Fitting a nanobody to a helix-turn-helix protein

A site made largely of loops and a short strand poses a mixed chemical problem. Nonpolar side chains lie among charged groups and backbone amides, and a binder must cover the former without leaving the latter short of partners. The site considered here belongs to a helix-turn-helix domain-containing protein from Enterobacterales.

Target sequence: MTTSYKNITEKAVRSIGSVSAVARKFNFKSSQSVANWIIRNRVPSERVIKLCEFGGWNVTPHELRPDLHPTPTSGIPVQDIPRAQRESE

Starting nanobody: QLQLVESGGGLVQPGGSLRLSCEASGSISSIYFAAWYRQAPGKQRELVAWITSSGRIGYADSVKGRFTISRDNAKNTVYLQMNSLRPEDTAIYYCAAFTIGPGDAERHWGKGTPVTVSS

Modelled complex:
């Protein structure tokens, strides 16, 4: 894929939709906060997990704010998947 | 379905080296990152190293500077180069791959490969 973004914050926003669509998901009265997140490449700590969740984890909290989420699964619920079926070993 | 096969474990003397491999097959395009975990007898399984699809890498403090994770995309394989091995590194090492499901990250495990560091 050759889609290019200014920064990881833009990728996280664009995983959801337009700046305005994201602002609506957060119930903001204007899109200015979301635009500023992209410009500064910094999402406020209290918004990180919800932004990533809205985008279906296409960008993870670790990718967006590794200073706050130091491991790749930080902020994401994890489900263990059973191994492929095999007879007892 | 996504399958993971580890190899490269064995017995090695303290100060020695081993290279573990984890080859992925099946639905590999859905993997967003891979990791190595280890579990010593009587201890909890712990994260050792990880590499994301974008190339970000991290390590547990106990292995930094001694272990190196890397990836060969042509072979769909993730490696763990383990140098300066210590008896405390003795464990079963597990490869894990993570995919994104609806609402959560799905962790797929390999069966493990044992590593023993002993005189």
């Amino acid at each position: 894929m050759t889609t290019s973004y200014k920064n990881i914050t833009e990728k996280a926003v664009r995983s959801i939709g337009s700046v305005s669509a994201v602002a609506r998901k957060f119930n903001f009265k204007s899109s200015q906060s979301v635009a500023n997140w992209i410009i500064r490449n910094r999402v406020p700590s209290e918004r990180v997990i919800k932004l990533c969740e809205f985008g279906g984890w296409n960008v993870t909290p670790h990718e967006l704010r590794p200073d706050l989420h130091p491991t790749p699964t930080s902020g994401i619920p994890v489900q263990d998947i059973p191994r492929a079926q095999r007879e007892s070993e | 379905q996504l399958q993971l096969v580890e190899s490269g474990g064995g017995l090695v003397q303290p100060g020695g080296s081993l290279r573990l491999s984890c080859e992925a097959s099946g639905s590999i395009s859905s993997i967003y990152f891979a990791a190595w975990y280890r579990q010593a007898p009587g201890k909890q399984r712990e994260l050792v190293a990880w590499i994301t699809s974008s190339g970000r890498i991290g390590y547990a403090d106990s292995v930094k500077g001694r272990f190196t994770i890397s990836r060969d995309n042509a072979k769909n394989t993730v490696y763990l180069q383990m140098n300066s091995l210590r008896p405390e590194d003795t464990a079963i090492y597990y490869c894990a791959a993570f995919t994104i499901g609806p609402g959560d990250a799905e962790r797929h495990w390999g069966k493990g490969t044992p590593v023993t560091v002993s005189s």

All structures and binding outcomes here come from computed models, not measurements. Numbering is sequential along each chain and follows no antibody scheme. Every mutation is in the nanobody, and each mutant is made from and compared with the baseline, the best design so far.

The first mutant carries E106Y in the CDR3 loop, where Glu106 rests against target Ile81. The predicted consequence for complex formation is a loss. The mutant cannot be placed reliably on the target, so no contacts explain the result, and the starting design remains the baseline.

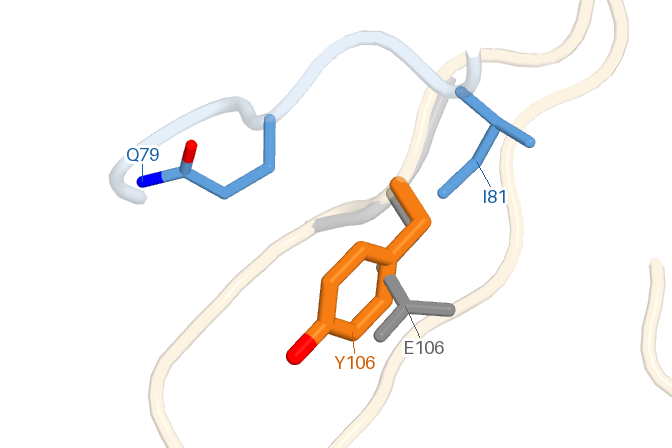
E106Y beside target Gln79 and Ile81, with the old side chain gray, the new one orange and target residues blue. Throughout, dashed lines are the polar contacts of just the one model drawn; the discussion ignores those that don't recur across predictions.

A105L and R107G alter two CDR3 residues that pair with the target backbone, Ala105 at Pro77 and Gln79, and Arg107 at Gln79 and Ile81. Arg107 also touches target Val78 and forms a salt bridge with Asp80. Once both are introduced, the nanobody is predicted to become a weaker binder. No dependable binding geometry emerges. Losing the salt bridge could contribute, but the two effects cannot be separated.

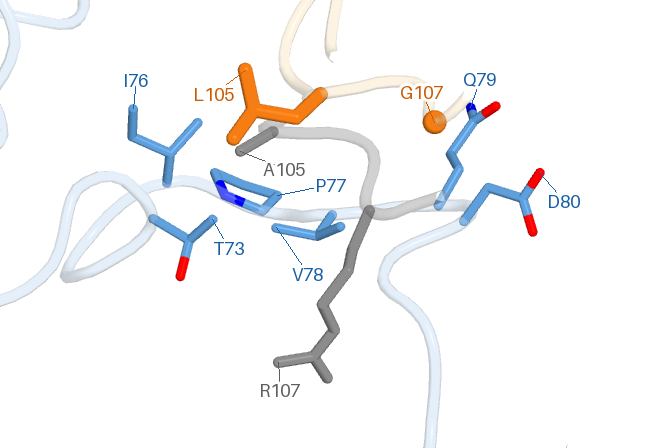
A105L and R107G near target Pro77, Val78, Gln79 and Asp80.

F33Y changes a CDR1 ring lying on target Pro72 and Thr73, and R107M accompanies it, removing the charge opposite Asp80. Upon these mutations, the complex is expected to form far less readily. Its arrangement is uncertain, and either the added hydroxyl or the missing arginine could be responsible.

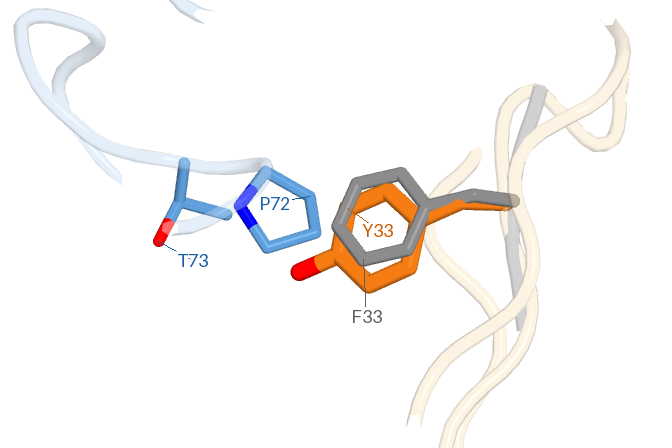
F33Y laid onto the baseline pose, beside target Pro72 and Thr73.

The next mutant combines Y32R, at a CDR1 tyrosine touching target Thr60, with E106Y, opposite Ile81. The model indicates improved binding. Arg32 forms a salt bridge with target Glu63 and hydrogen bonds to the backbone of Trp57 and Asn58. Tyr106 covers target Gln79 and Ile81, while nanobody Asp104 gains packing and a hydrogen bond with Gln79. Since E106Y alone is unfavorable, the gain probably comes from arginine, which supplies both charge and hydrogen bond donors. Both mutations enter the baseline.

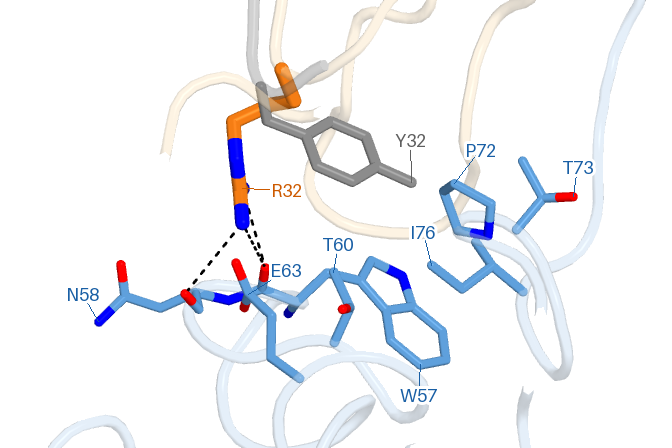
Y32R among target Trp57, Asn58, Thr60 and Glu63.

G103R adds a long side chain where CDR3 only grazes target Trp57 and Pro77. The computed effect on complex formation is a gain. Arg103 itself makes little contact, but nanobody Thr52 now meets target Pro72, and the Pro102 backbone bonds to target Trp57, although Asp104 loses its hydrogen bond. Replacing a flexible glycine may settle the loop differently. G103R is carried forward.

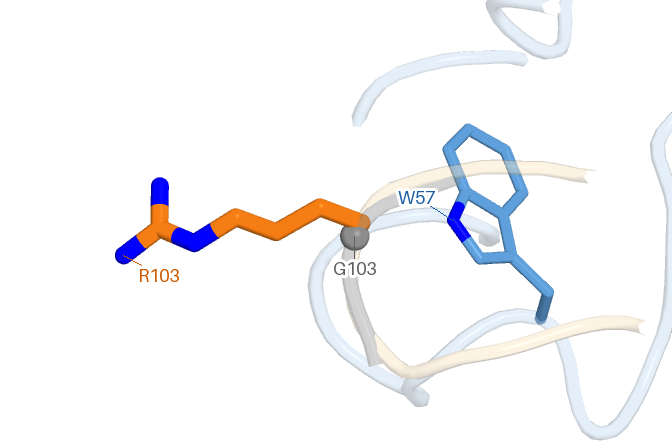
G103R near target Trp57.

P102R and R107L replace the proline bonded to target Trp57 and the arginine paired with Asp80. With both in place, the nanobody becomes a much weaker binder in the prediction. No trustworthy pose results. Leucine cannot form the salt bridge, a plausible cause, though it is not tested alone.

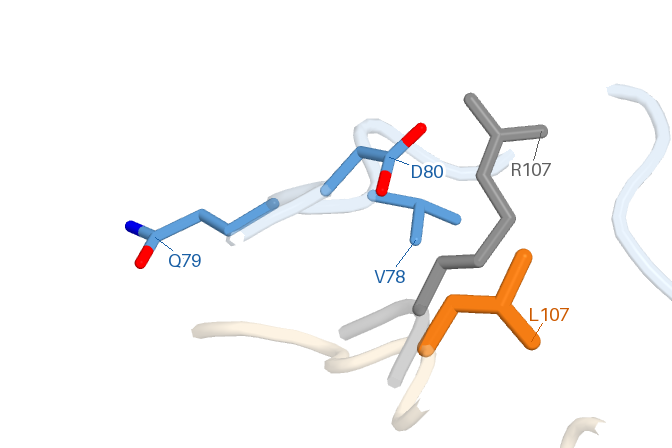
R107L beside target Val78, Gln79 and Asp80.

Y106I exchanges the ring lying across target Gln79 and Ile81 for a branched aliphatic group. Upon this mutation, the modelled complex forms far less readily. Ile106 touches the same residues, so a change of partners is not the explanation. In this baseline, a broad ring may fit them more closely.

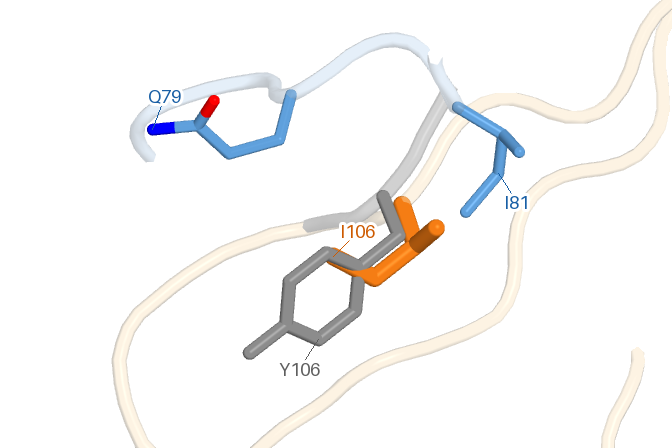
Y106I against target Gln79 and Ile81.

P102R is now paired with Y106I, altering the contacts with target Trp57 and with Gln79 and Ile81, respectively. The model reports impaired binding. Ile106 keeps both neighbors, while Arg102 loses the backbone hydrogen bond and scarcely reaches Trp57. The penalty is smaller than for Y106I alone, so P102R may compensate in a way the contacts do not reveal.

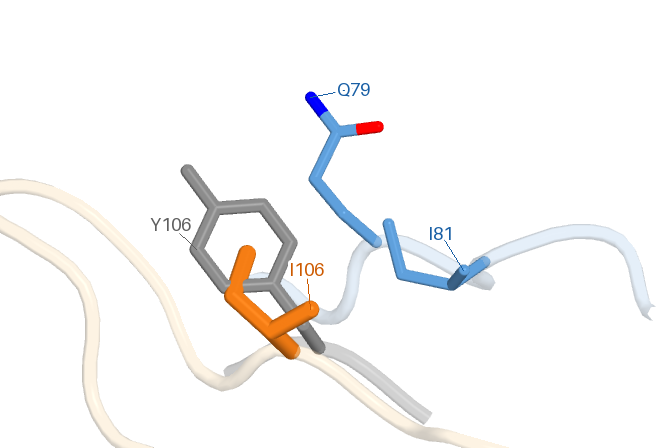
Y106I in the double mutant, with target Gln79 and Ile81.

D104G removes an acidic CDR3 side chain resting on target Pro77 and Gln79. For complex formation, the predicted result is a gain. Gly104 only brushes the target, but the Arg103 backbone now bonds to target Gln79, while Arg32 and Pro102 give up their bonds to target Trp57. Glycine may let the loop turn more comfortably, or avoid the cost of partly burying a carboxylate. D104G joins the baseline.

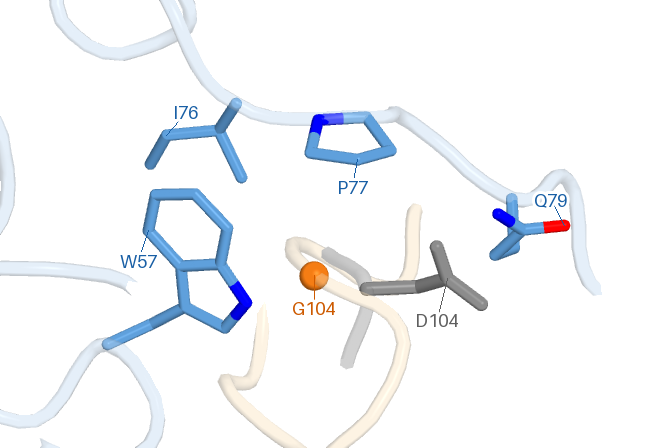
D104G near target Trp57, Ile76, Pro77 and Gln79.

R32L replaces the arginine that engages target Glu63 and the Asn58 backbone. Once it is introduced, the nanobody is expected to bind much more weakly. Leu32 loses both interactions and makes only glancing contact with target Thr60. Like the earlier comparison with tyrosine, this suggests that the patch needs polar complementarity more than nonpolar bulk.

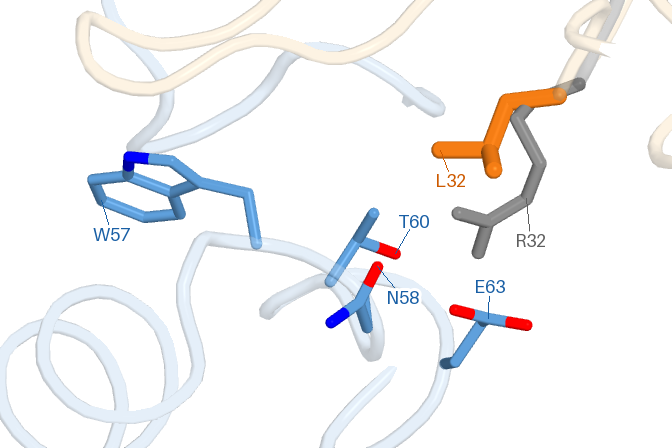
R32L among target Trp57, Asn58, Thr60 and Glu63.

F33E and Y106I replace two rings, one on target Pro72 and Thr73, the other on Gln79 and Ile81. Upon these mutations, the complex is predicted to form far less readily. Glu33 retains only Pro72, and Ile106 only Ile81. Nanobody Arg103 loses its backbone bond and His108 its packing, although Pro102 and Trp109 gain contacts. A carboxylate probably suits proline poorly, but Y106I, already costly alone, may account for much of the loss.

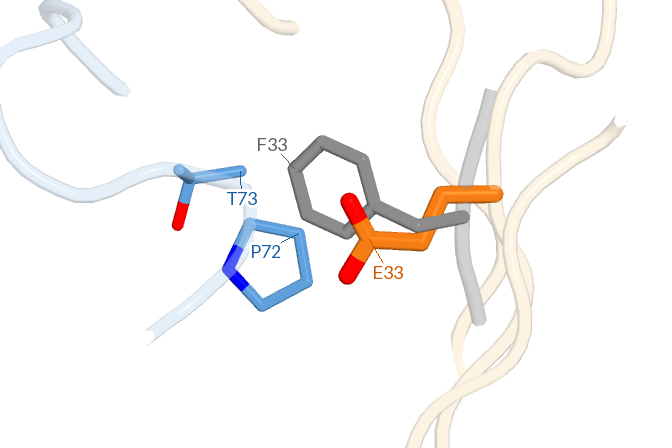
F33E beside target Pro72 and Thr73.

R107V shortens the side chain that lies on target Val78 and pairs with Asp80. The calculation gives impaired binding. Val107 touches both and keeps the backbone bond to Gln79, but the salt bridge and the backbone bond to Ile81 disappear. Nanobody Arg56 also leaves target His62. This single mutation supports the inference that the charge and reach of Arg107 matter.

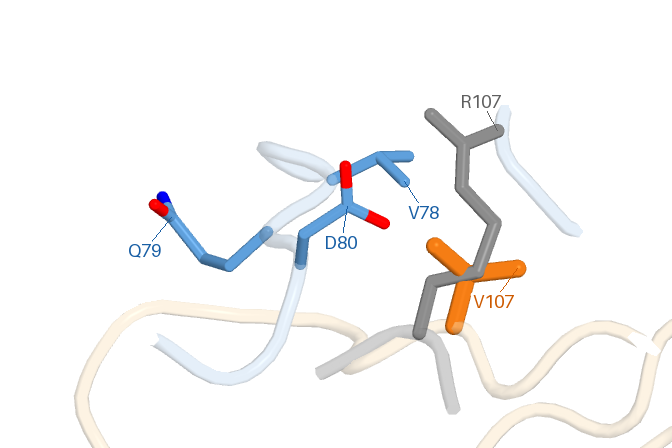
R107V beside target Val78, Gln79 and Asp80.

R103N changes a residue that leans on target Gln79 and bonds to it through the backbone. It makes essentially no difference to predicted complex formation. Asn103 loses the packing but keeps the bond, suggesting that the earlier benefit of G103R owes little to positive charge. The baseline retains arginine.

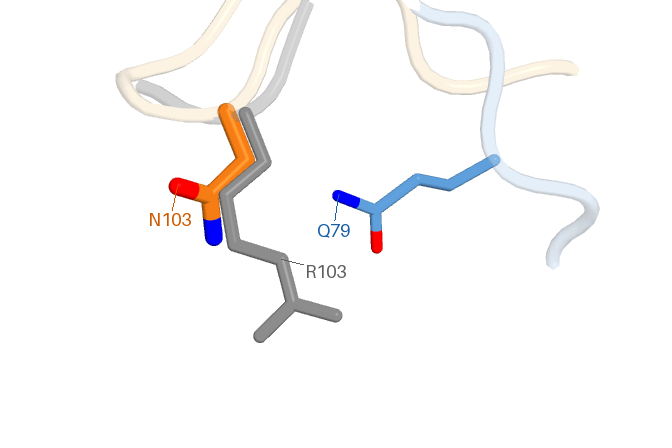
R103N next to target Gln79.

P102M replaces a proline that now only skims target Trp57. With methionine there, the modelled nanobody is neither a noticeably tighter nor a weaker binder. Met102 is similarly peripheral, which probably explains the tolerance, and a new contact between nanobody Lys111 and target Arg83 brings no evident advantage. Proline stays.

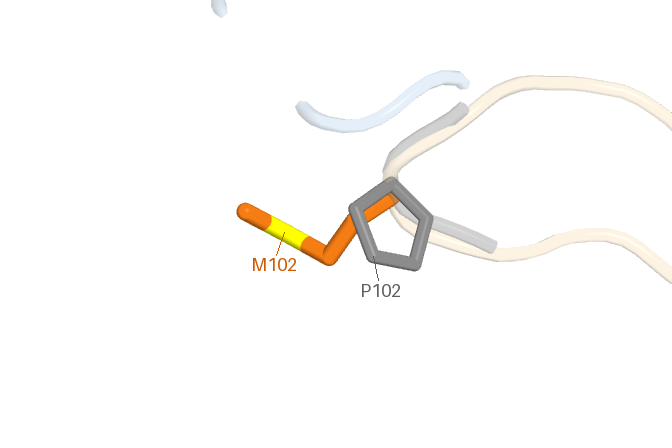
P102M, with no target residue close enough to be drawn.

F98M substitutes a flexible chain for the CDR3 ring against target Thr73. Upon this mutation, the complex is expected to form less readily. Met98 still reaches Thr73 and nanobody Pro102 regains its backbone bond, but nanobody Thr52 parts from target Pro72. The rigid ring may better support the surrounding packing.

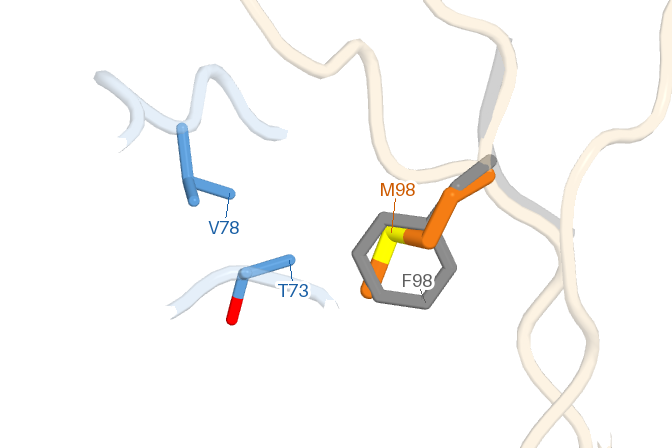
F98M near target Thr73 and Val78.

P102R and Y106I return in the baseline containing Gly104, where Pro102 lies at the edge of target Trp57 and Tyr106 spans Gln79 and Ile81. The model points to impaired binding. Arg102 makes a backbone bond to Trp57, but Ile106 no longer touches Gln79, and nanobody Arg103 loses its bond to that residue. The earlier mutants make isoleucine the likelier cause.

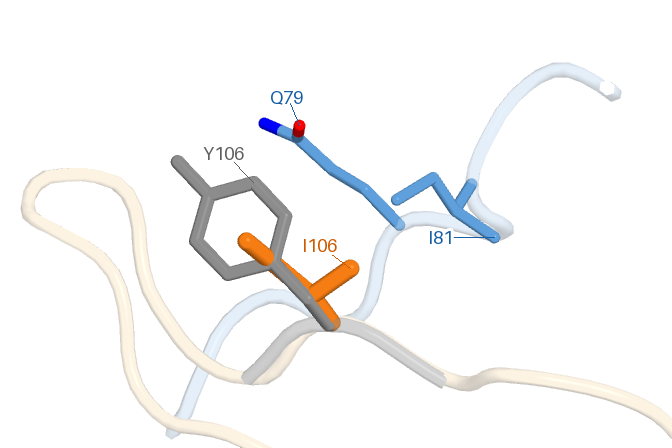
Y106I in the Gly104 background, with target Gln79 and Ile81.

I100A trims a CDR3 side chain that sits against target Trp57. The computed consequence for complex formation is a large loss. Ala100 still touches the tryptophan, but nanobody Arg32 loses both polar interactions and Thr52 loses its packing. New contacts from nanobody Phe33, Leu47 and Trp50 do not compensate. Isoleucine probably both covers the indole ring and holds the interface so that Arg32 can reach its partners.

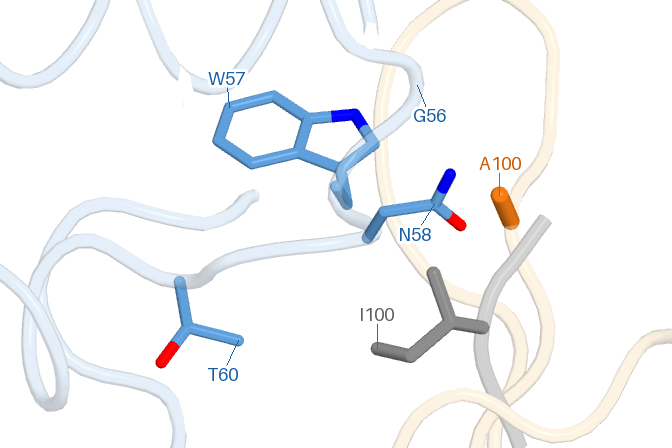
I100A near target Gly56, Trp57, Asn58 and Thr60.

The best design of the series carries Y32R, G103R, D104G and E106Y. It is predicted to bind far better than the starting nanobody, and its interface is modelled with confidence.

Final sequence: QLQLVESGGGLVQPGGSLRLSCEASGSISSIRFAAWYRQAPGKQRELVAWITSSGRIGYADSVKGRFTISRDNAKNTVYLQMNSLRPEDTAIYYCAAFTIGPRGAYRHWGKGTPVTVSS

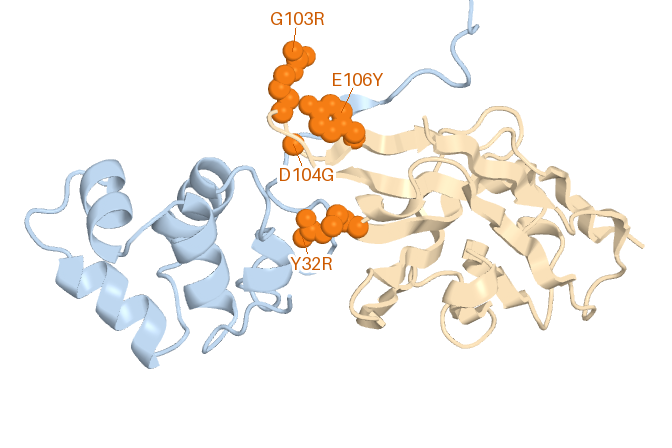
The final complex, with the target pale blue, the nanobody pale orange and side chains that differ from the start as orange spheres.

The predictions favor a binder that pairs its backbone with the target from Pro77 to Ile81, here through Ala105 and Arg107, and that meets two acidic residues with arginines. Arg107 serves target Asp80, while Arg32 serves target Glu63 and the Asn58 backbone. Around these polar contacts they favor substantial packing groups: Ile100 on target Trp57, Phe98 on Thr73 and, with Arg32 present, Tyr106 across Gln79 and Ile81. Nanobody Phe33 and Trp50 cover target Pro72, although neither is tested alone.

At the CDR3 tip, backbone geometry appears to matter more, with glycine preferred to aspartate at 104, arginine or asparagine accepted at 103, and proline or methionine at 102. The changes to avoid, according to the models, are nonpolar replacements for Arg32 or Arg107, a small residue at 100, methionine at 98 and isoleucine at 106. A side chain can keep the same neighbors and still give weaker predicted binding.